# Mutations in a minibinder against 4-carboxymuconolactone decarboxylase

A lysine projecting from a helix of the target, 4-carboxymuconolactone decarboxylase, paired with glutamates on both the first and second helices of a 90-residue minibinder. Beside it lay a largely nonpolar surface bordered by charged side chains. All structures and binding changes described here were computed, not measured.

Target sequence: MSDKSRYEIGMEVRRAVLGDAHVDRAEAAKNPLDAPFQSLITEAAWGTVWASDAISRRERSMLTLALLAATGNFDEIPMHVRACVNTGASKTDVMEVFQHVAIYAGVPRANHAIKLAKATFAEMEARS

Starting binder: GLSEEDIATFIAVMELVLAQEEADEAAGADAFGLTEEERMEELFETLVIVAKEIFEDDLEAADGEAYDESMDFIERLVRSRIDDFFRRRR

Predicted starting complex, target first:
């Protein structure tokens, strides 16, 4: 097999998780000012953490959604809900994640995350 | 500006979100004790986030003035629809 850089591995994993259309848009919008940051994230998040098979991509999606909701990073939730199509986390898995968030991080954040997930599911169905 | 196809998609999604809000209320599922104003704010934040996802291409391509005009349109659309939703229920 070819020797792939961590960046190349990261781009492959990023596309597999987030989808080619999403990544194509992000790459087209790339700005020289933040290019070093984008490379760091591609190598670290995608090329190192997500590239590991120590746990499944389904499990990583569930962890990610829990952390985003618990920390109030709601802007990122729709993208990671969409990613569940590729990682194998079901709609039921997503709801179970947010029940867990409600217990350990608070009901208001969990409720907001649930509303975003429902809205994202509705958009995906409308576009299908 | 914002594409007509994406505007139609966003309007359809917004109506589904509000229909779900109505169903949850009818089922007694909104257990937080939130005021009407707090519920309106939460819906506003939710729908603006969804709009940014739907209109991502147009917003990323927009310069500063075009971006601001697009966001103003989105926020006014969402606010107007939320206001109408709650007004009908009073």
């Amino acid at each position: 097999m070819s020797d792939k850089s961590r960046y190349e591995i990261g781009m492959e994993v990023r596309r597999a998780v987030l989808g080619d259309a999403h990544v194509d848009r992000a790459e087209a919008a790339k700005n020289p000012l933040d290019a070093p940051f984008q490379s760091l994230i591609t190598e670290a998040a995608w090329g190192t953490v997500w590239a590991s098979d120590a746990i499944s991509r389904r499990e990583r999606s569930m962890l990610t959604l829990a952390l985003l909701a618990a920390t109030g990073n709601f802007d990122e939730i729709p993208m990671h809900v969409r990613a569940c199509v590729n990682t194998g986390a079901s709609k039921t898995d997503v709801m179970e994640v947010f029940q867990h968030v409600a217990i350990y991080a608070g009901v208001p954040r969990a409720n907001h995350a649930i509303k975003l997930a429902k809205a994202t599911f509705a958009e995906m169905e409308a576009r299908s | 500006g914002l594409s007509e196809e994406d505007i139609a998609t966003f309007i359809a999604v917004m109506e589904l979100v509000l229909a779900q809000e109505e169903a949850d209320e009818a089922a007694g599922a909104d257990a937080f004790g939130l005021t009407e104003e707090e519920r309106m704010e939460e819906l506003f934040e939710t729908l603006v986030i969804v709009a940014k996802e739907i209109f991502e291409d147009d917003l990323e391509a927009a310069d500063g003035e075009a971006y601001d005009e697009s966001m103003d349109f989105i926020e006014r659309l969402v606010r107007s629809r939320i206001d109408d939703f709650f007004r009908r229920r009073r």

That lysine was Lys115. Each design was made from the parent sequence, meaning the best binder up to that point, and was judged against it.

## Arginine for Glu56

Arginine in place of Glu56, on the binder's second helix, left predicted binding essentially unchanged. A salt bridge to the target's Arg25 gave way to a close approach of like charges, and binder Glu53 slipped off target Pro78. The bridge apparently contributed little, and the parent sequence was retained.

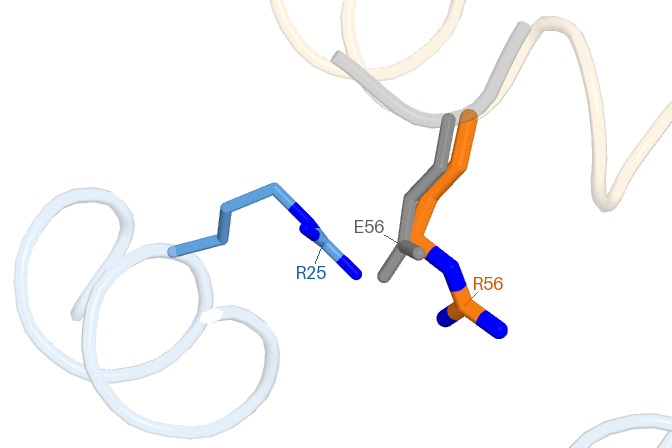
Arginine (orange) in place of Glu56 (gray), with the target's Arg25 (blue). Throughout, dashed lines are the polar contacts of just the one model drawn; some don't hold up in repeat predictions, and the text doesn't count them.

## Asparagine for Glu42

Asparagine in place of Glu42, on the second helix, was predicted to weaken binding. Glutamate had hydrogen-bonded to target Asn111, rested against His112 and formed a salt bridge with Lys115. The shorter, neutral amide hardly reached them, and binder Thr46 lost its hydrogen bond to His112. Both reach and charge probably mattered.

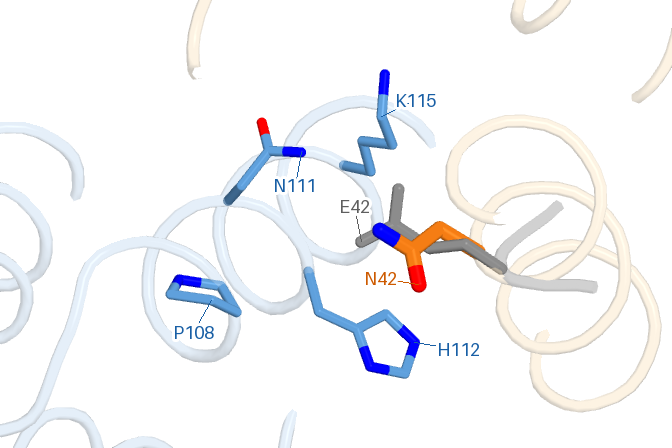
Asparagine in place of Glu42, with target Asn111, His112 and Lys115.

## Leucine for Glu21, methionine for Glu45

With leucine in place of Glu21 and methionine in place of Glu45, predicted binding was greatly reduced. No reliable complex emerged. Glu21, on the first helix, had paired with target Lys115, whereas Glu45, on the second, only grazed His112. Losing the salt bridge was a plausible cause, but neither mutation was tested alone.

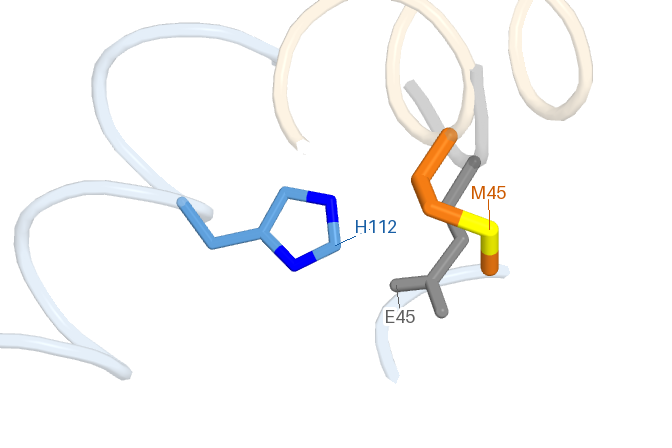
Methionine in place of Glu45, with target His112.

## Methionine for Glu21, glutamate for Asp24

Methionine in place of Glu21 and glutamate in place of Asp24 were expected to reduce affinity sharply. The original first-helix residues had formed salt bridges with target Lys115 and Lys118, respectively. One charge was removed and the other extended, but the binder could not be placed with enough certainty to show what followed.

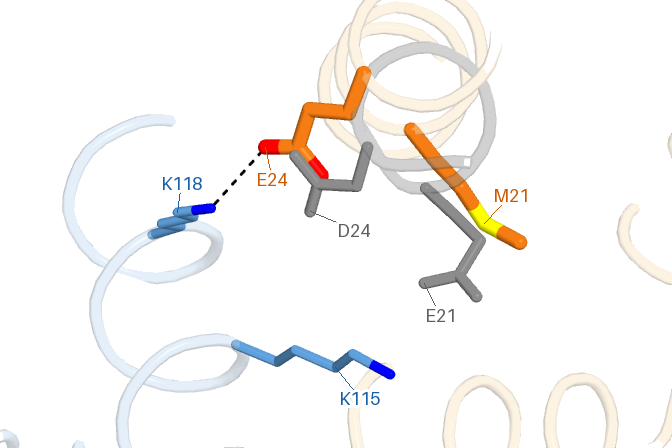
Methionine in place of Glu21 and glutamate in place of Asp24, with target Lys115 and Lys118.

## Alanine for Val17, serine for Thr46

Alanine in place of Val17, together with serine in place of Thr46, was predicted to weaken binding greatly. On the first helix, Val17 had rested on target Ala119. On the second, Thr46 had hydrogen-bonded to His112 and lain against Lys115 and Leu116. Both mutations removed nonpolar bulk, possibly loosening the fit, although the resulting arrangement was uncertain.

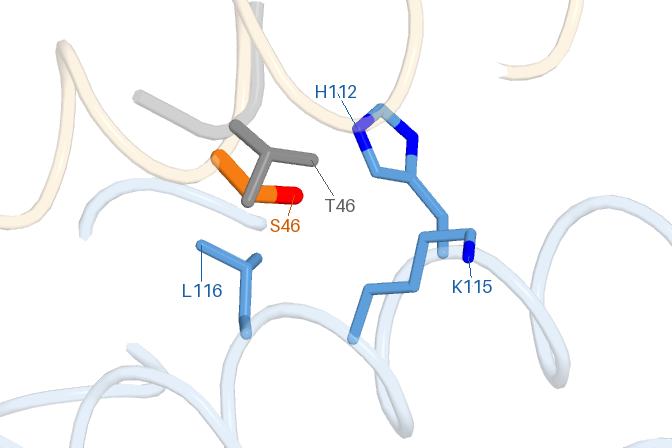
Serine in place of Thr46, with target His112, Lys115 and Leu116.

## Methionine for Phe32

Predicted binding was about the same with methionine in place of Phe32, in a binder loop. Methionine kept the ring's contacts with target Val107 and Asn111 and added Pro108, suggesting that a flexible nonpolar chain could stand in for an aromatic one. The mutation was not carried forward.

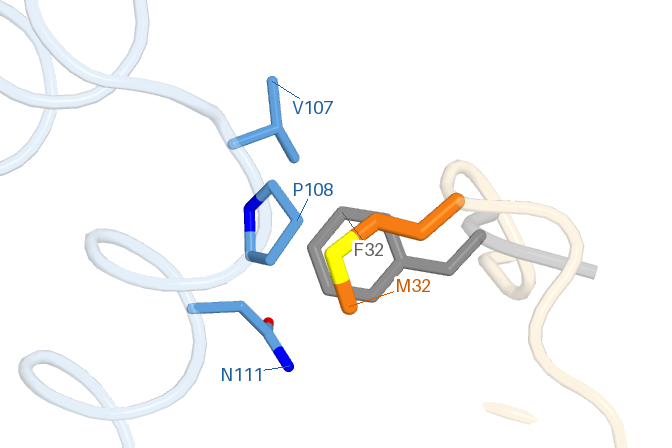
Methionine in place of Phe32, with target Val107, Pro108 and Asn111.

## Arginine for Val17

Arginine in place of Val17 was expected to reduce affinity severely. Valine had sat against target Ala119, and the new design had no dependable bound structure. A long, positive side chain probably suited neither this nonpolar spot nor the target lysines nearby.

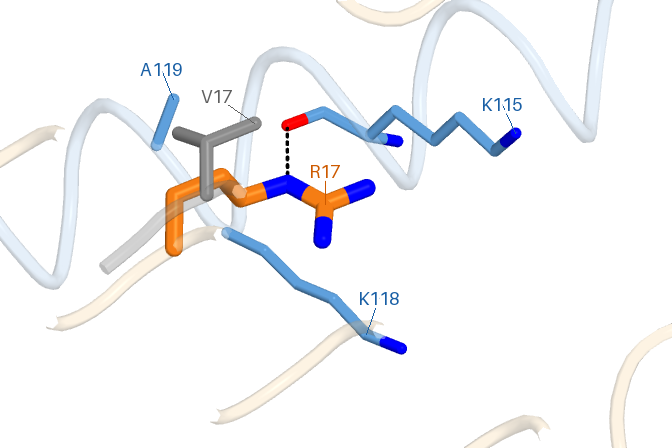
Arginine in place of Val17, with target Lys115, Lys118 and Ala119.

## Isoleucine for Thr46

Isoleucine in place of Thr46 was predicted to strengthen binding. It gave up threonine's hydrogen bond to target His112 but fitted against His112, Lys115 and Leu116, while binder Glu42 gained a hydrogen bond to the histidine. The larger hydrocarbon probably covered this patch better without depriving His112 of a polar partner. This design became the parent sequence.

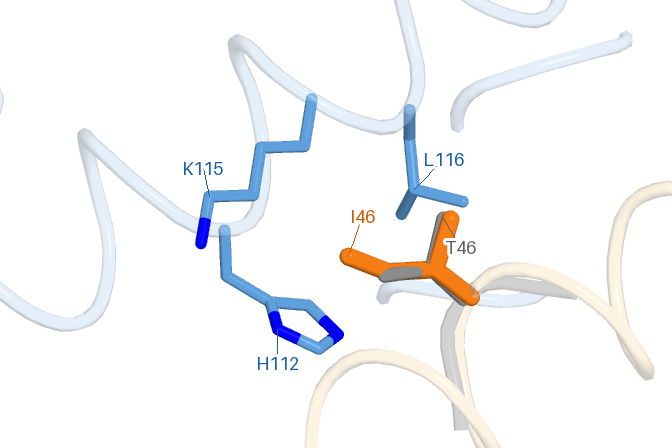
Isoleucine in place of Thr46, with target His112, Lys115 and Leu116.

## Tryptophan for Glu42, tyrosine for Asp57

Tryptophan in place of Glu42 and tyrosine in place of Asp57, both on the second helix, reduced predicted binding. Tryptophan lay against target Asn111, His112 and Lys115, and tyrosine against Arg25. However, their predecessors' salt bridges to Lys115 and Arg25 disappeared, as did the hydrogen bond to His112. Aromatic contact seemingly failed to compensate, though each mutation's share was unknown.

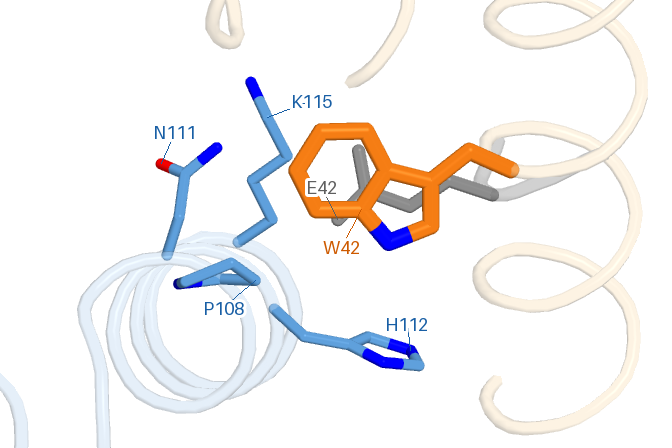
Tryptophan in place of Glu42, with target Asn111, His112 and Lys115.

## Alanine for Glu60

Alanine in place of Glu60 made no appreciable difference to predicted binding. This second-helix glutamate had only brushed target Ala29, and alanine made no lasting contact, as befitted a peripheral position. Binder Val13 gained contact with target Ala122, but the parent sequence stood.

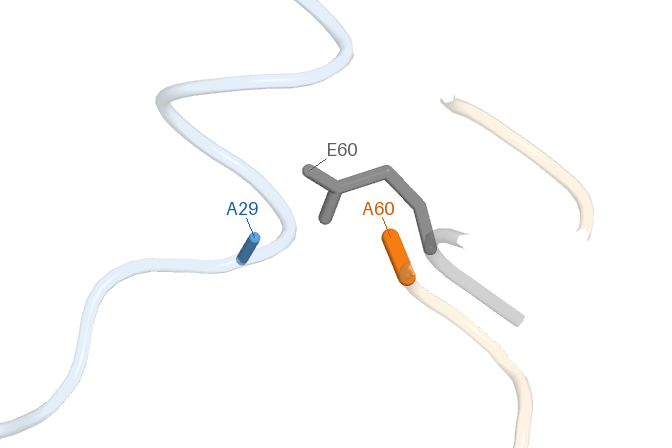
Alanine in place of Glu60, with target Ala29.

## Isoleucine for Val17

Isoleucine in place of Val17 was predicted to weaken binding. Contact with target Ala119 persisted, so the local contacts offered no clear explanation. Elsewhere, the backbone of binder Ile54 lost a hydrogen bond to target Arg127, hinting that even one extra carbon might shift the binder.

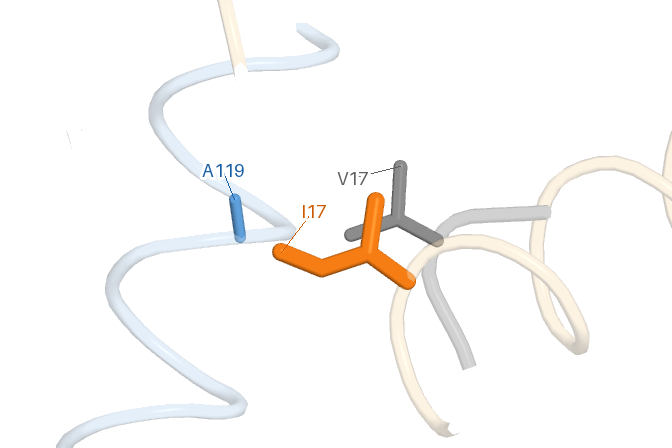
Isoleucine in place of Val17, with target Ala119.

## Tyrosine for Glu53

Tyrosine in place of Glu53, on the second helix, was expected to enhance affinity. Glutamate had touched target Pro78 and formed a salt bridge with Arg82, whereas the ring lay across Pro78 and Met79. Binder Asp57 replaced Glu56 in leaning on target Arg25, and Ile54 lost its backbone hydrogen bond to target Arg127. Covering the nonpolar patch apparently outweighed the polar losses, and tyrosine joined Ile46 in the parent sequence.

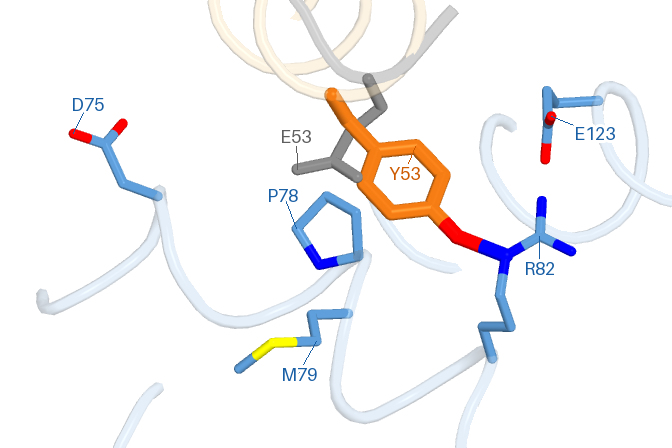
Tyrosine in place of Glu53, with target Pro78, Met79 and Arg82.

## Asparagine for Gln20

With asparagine in place of Gln20, on the first helix, predicted binding was effectively unchanged. The shorter amide largely withdrew from target Lys118, while binder Val13 settled against target Ala122. Either the lost contact was minor or the new one offset it. The mutation was not kept.

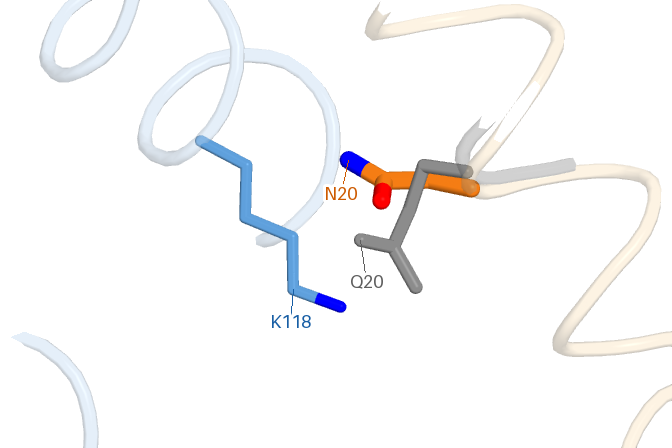
Asparagine in place of Gln20, with target Lys118.

## Serine for Asp6, alanine for Val17

Serine in place of Asp6 and alanine in place of Val17 greatly reduced predicted binding. The first helix lost both the Asp6 salt bridge to target Arg127 and the Val17 contact with Ala119, and gains at binder Val13 and Ile54 did not make up for them. Alanine at 17 had now featured twice in a large decline, which cast suspicion on it without isolating it.

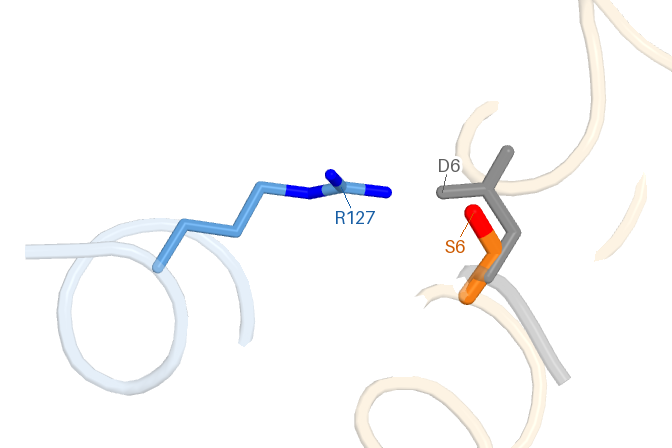
Serine in place of Asp6, with target Arg127.

## Glutamine for Tyr53

Glutamine in place of Tyr53 was expected to reduce affinity. It still touched target Pro78 and hydrogen-bonded to Arg82, but no longer covered Met79. Glutamate and glutamine had both engaged Arg82 and both trailed tyrosine, suggesting that nonpolar coverage was worth more here.

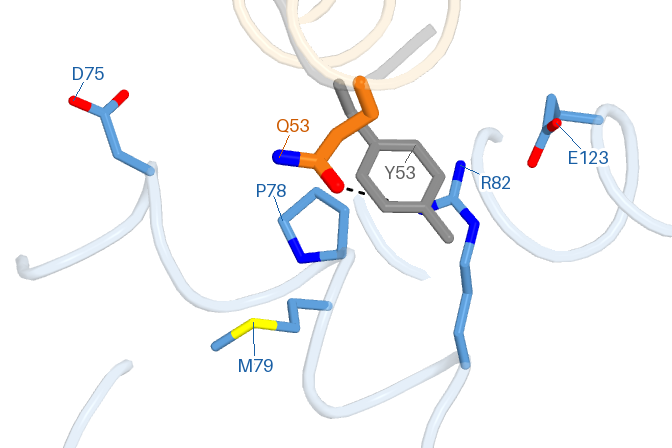
Glutamine in place of Tyr53, with target Pro78, Met79 and Arg82.

## Proline for Glu42

Proline in place of Glu42 was predicted to weaken binding. The salt bridge to target Lys115 and hydrogen bond to His112 vanished, and binder Phe32 came away from target Val107 and Asn111. Lacking a backbone amide hydrogen, proline may also have disturbed the helix and the preceding loop.

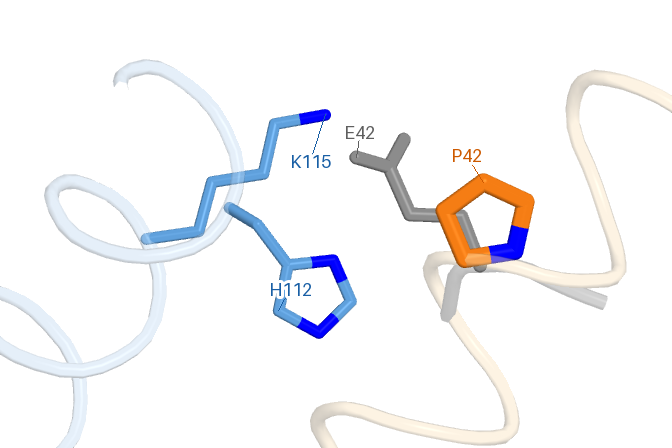
Proline in place of Glu42, with target His112 and Lys115.

## Tryptophan for Val17

Predicted binding fell steeply with tryptophan in place of Val17. The indole touched target Lys115, Lys118 and Ala119 and hydrogen-bonded to the Lys115 backbone, so the contacts alone did not explain the decline. Together with the other substitutions here, it suggested a space closely matched to valine.

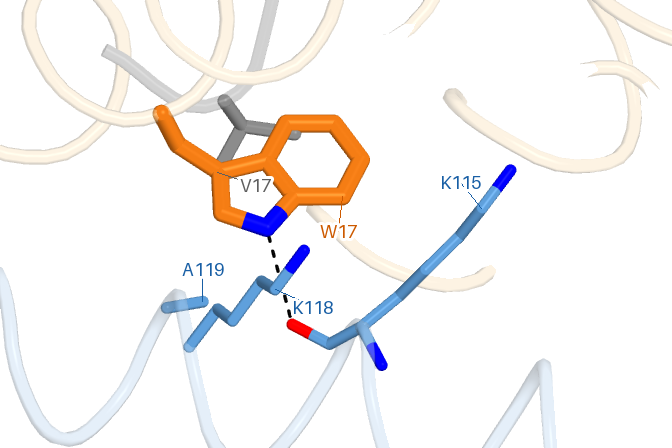
Tryptophan in place of Val17, with target Lys115, Lys118 and Ala119.

## Glutamine for Leu16, arginine for Glu56

Glutamine in place of Leu16, combined with arginine in place of Glu56, improved predicted binding, and both were kept. Position 16, on the first helix, only skimmed target Ala122 before and after. Arginine again exchanged a salt bridge with target Arg25 for neighboring positive charges. Elsewhere, binder Lys52 gained a possibly helpful salt bridge to target Asp75, and Val13 met target Ala122. Arginine alone had made little difference in an earlier parent sequence and glutamine was never tried alone, so neither could be given the credit.

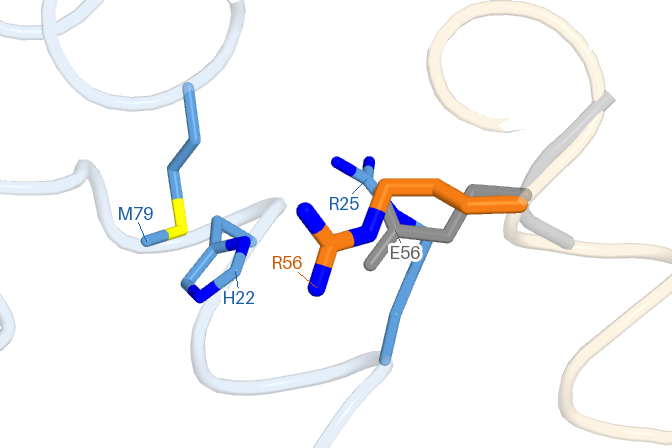
Arginine in place of Glu56, with target His22, Arg25 and Met79.

## The final design

The best design carried Gln16, Ile46, Tyr53 and Arg56. It was predicted to bind far better than the starting binder, with a confidently modelled interface.

Final binder: GLSEEDIATFIAVMEQVLAQEEADEAAGADAFGLTEEERMEELFEILVIVAKYIFRDDLEAADGEAYDESMDFIERLVRSRIDDFFRRRR

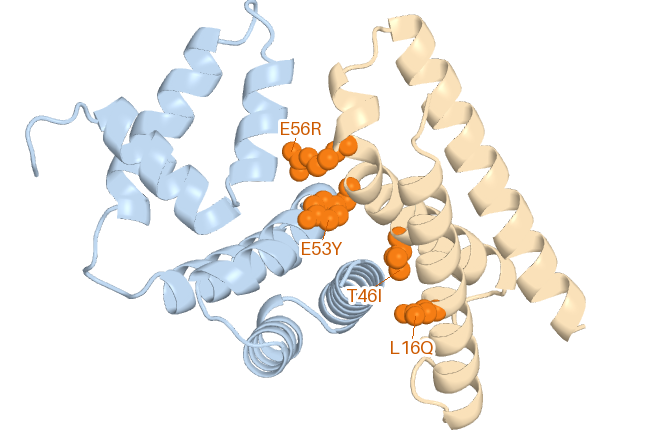
The final complex, with the target pale blue, the binder pale orange and the mutated side chains as orange spheres.

## What the target asked of a binder

The predictions favored well-fitted nonpolar side chains: valine at 17 against target Ala119, isoleucine at 46 against His112, Lys115 and Leu116, and tyrosine at 53 over Pro78 and Met79. Phenylalanine or methionine served at 32. Binder Ile49 lay against target Phe74, Pro78 and Leu116, but was never varied.

They also favored acidic partners for target Lys115. The case was clearest for binder Glu42, which outperformed every replacement. Support for binder Glu21, and for Asp6 and Asp57 opposite target Arg127 and Arg25, came only from paired mutations. Binder positions 20, 56 and 60 tolerated the changes tried.

The predictions argued against resizing Val17, removing the carboxylate at 42, or exchanging the ring at 53 for a polar link to target Arg82. Additional contact was not enough by itself, and appeared to help where the side chain's size and chemistry matched the surface beneath it.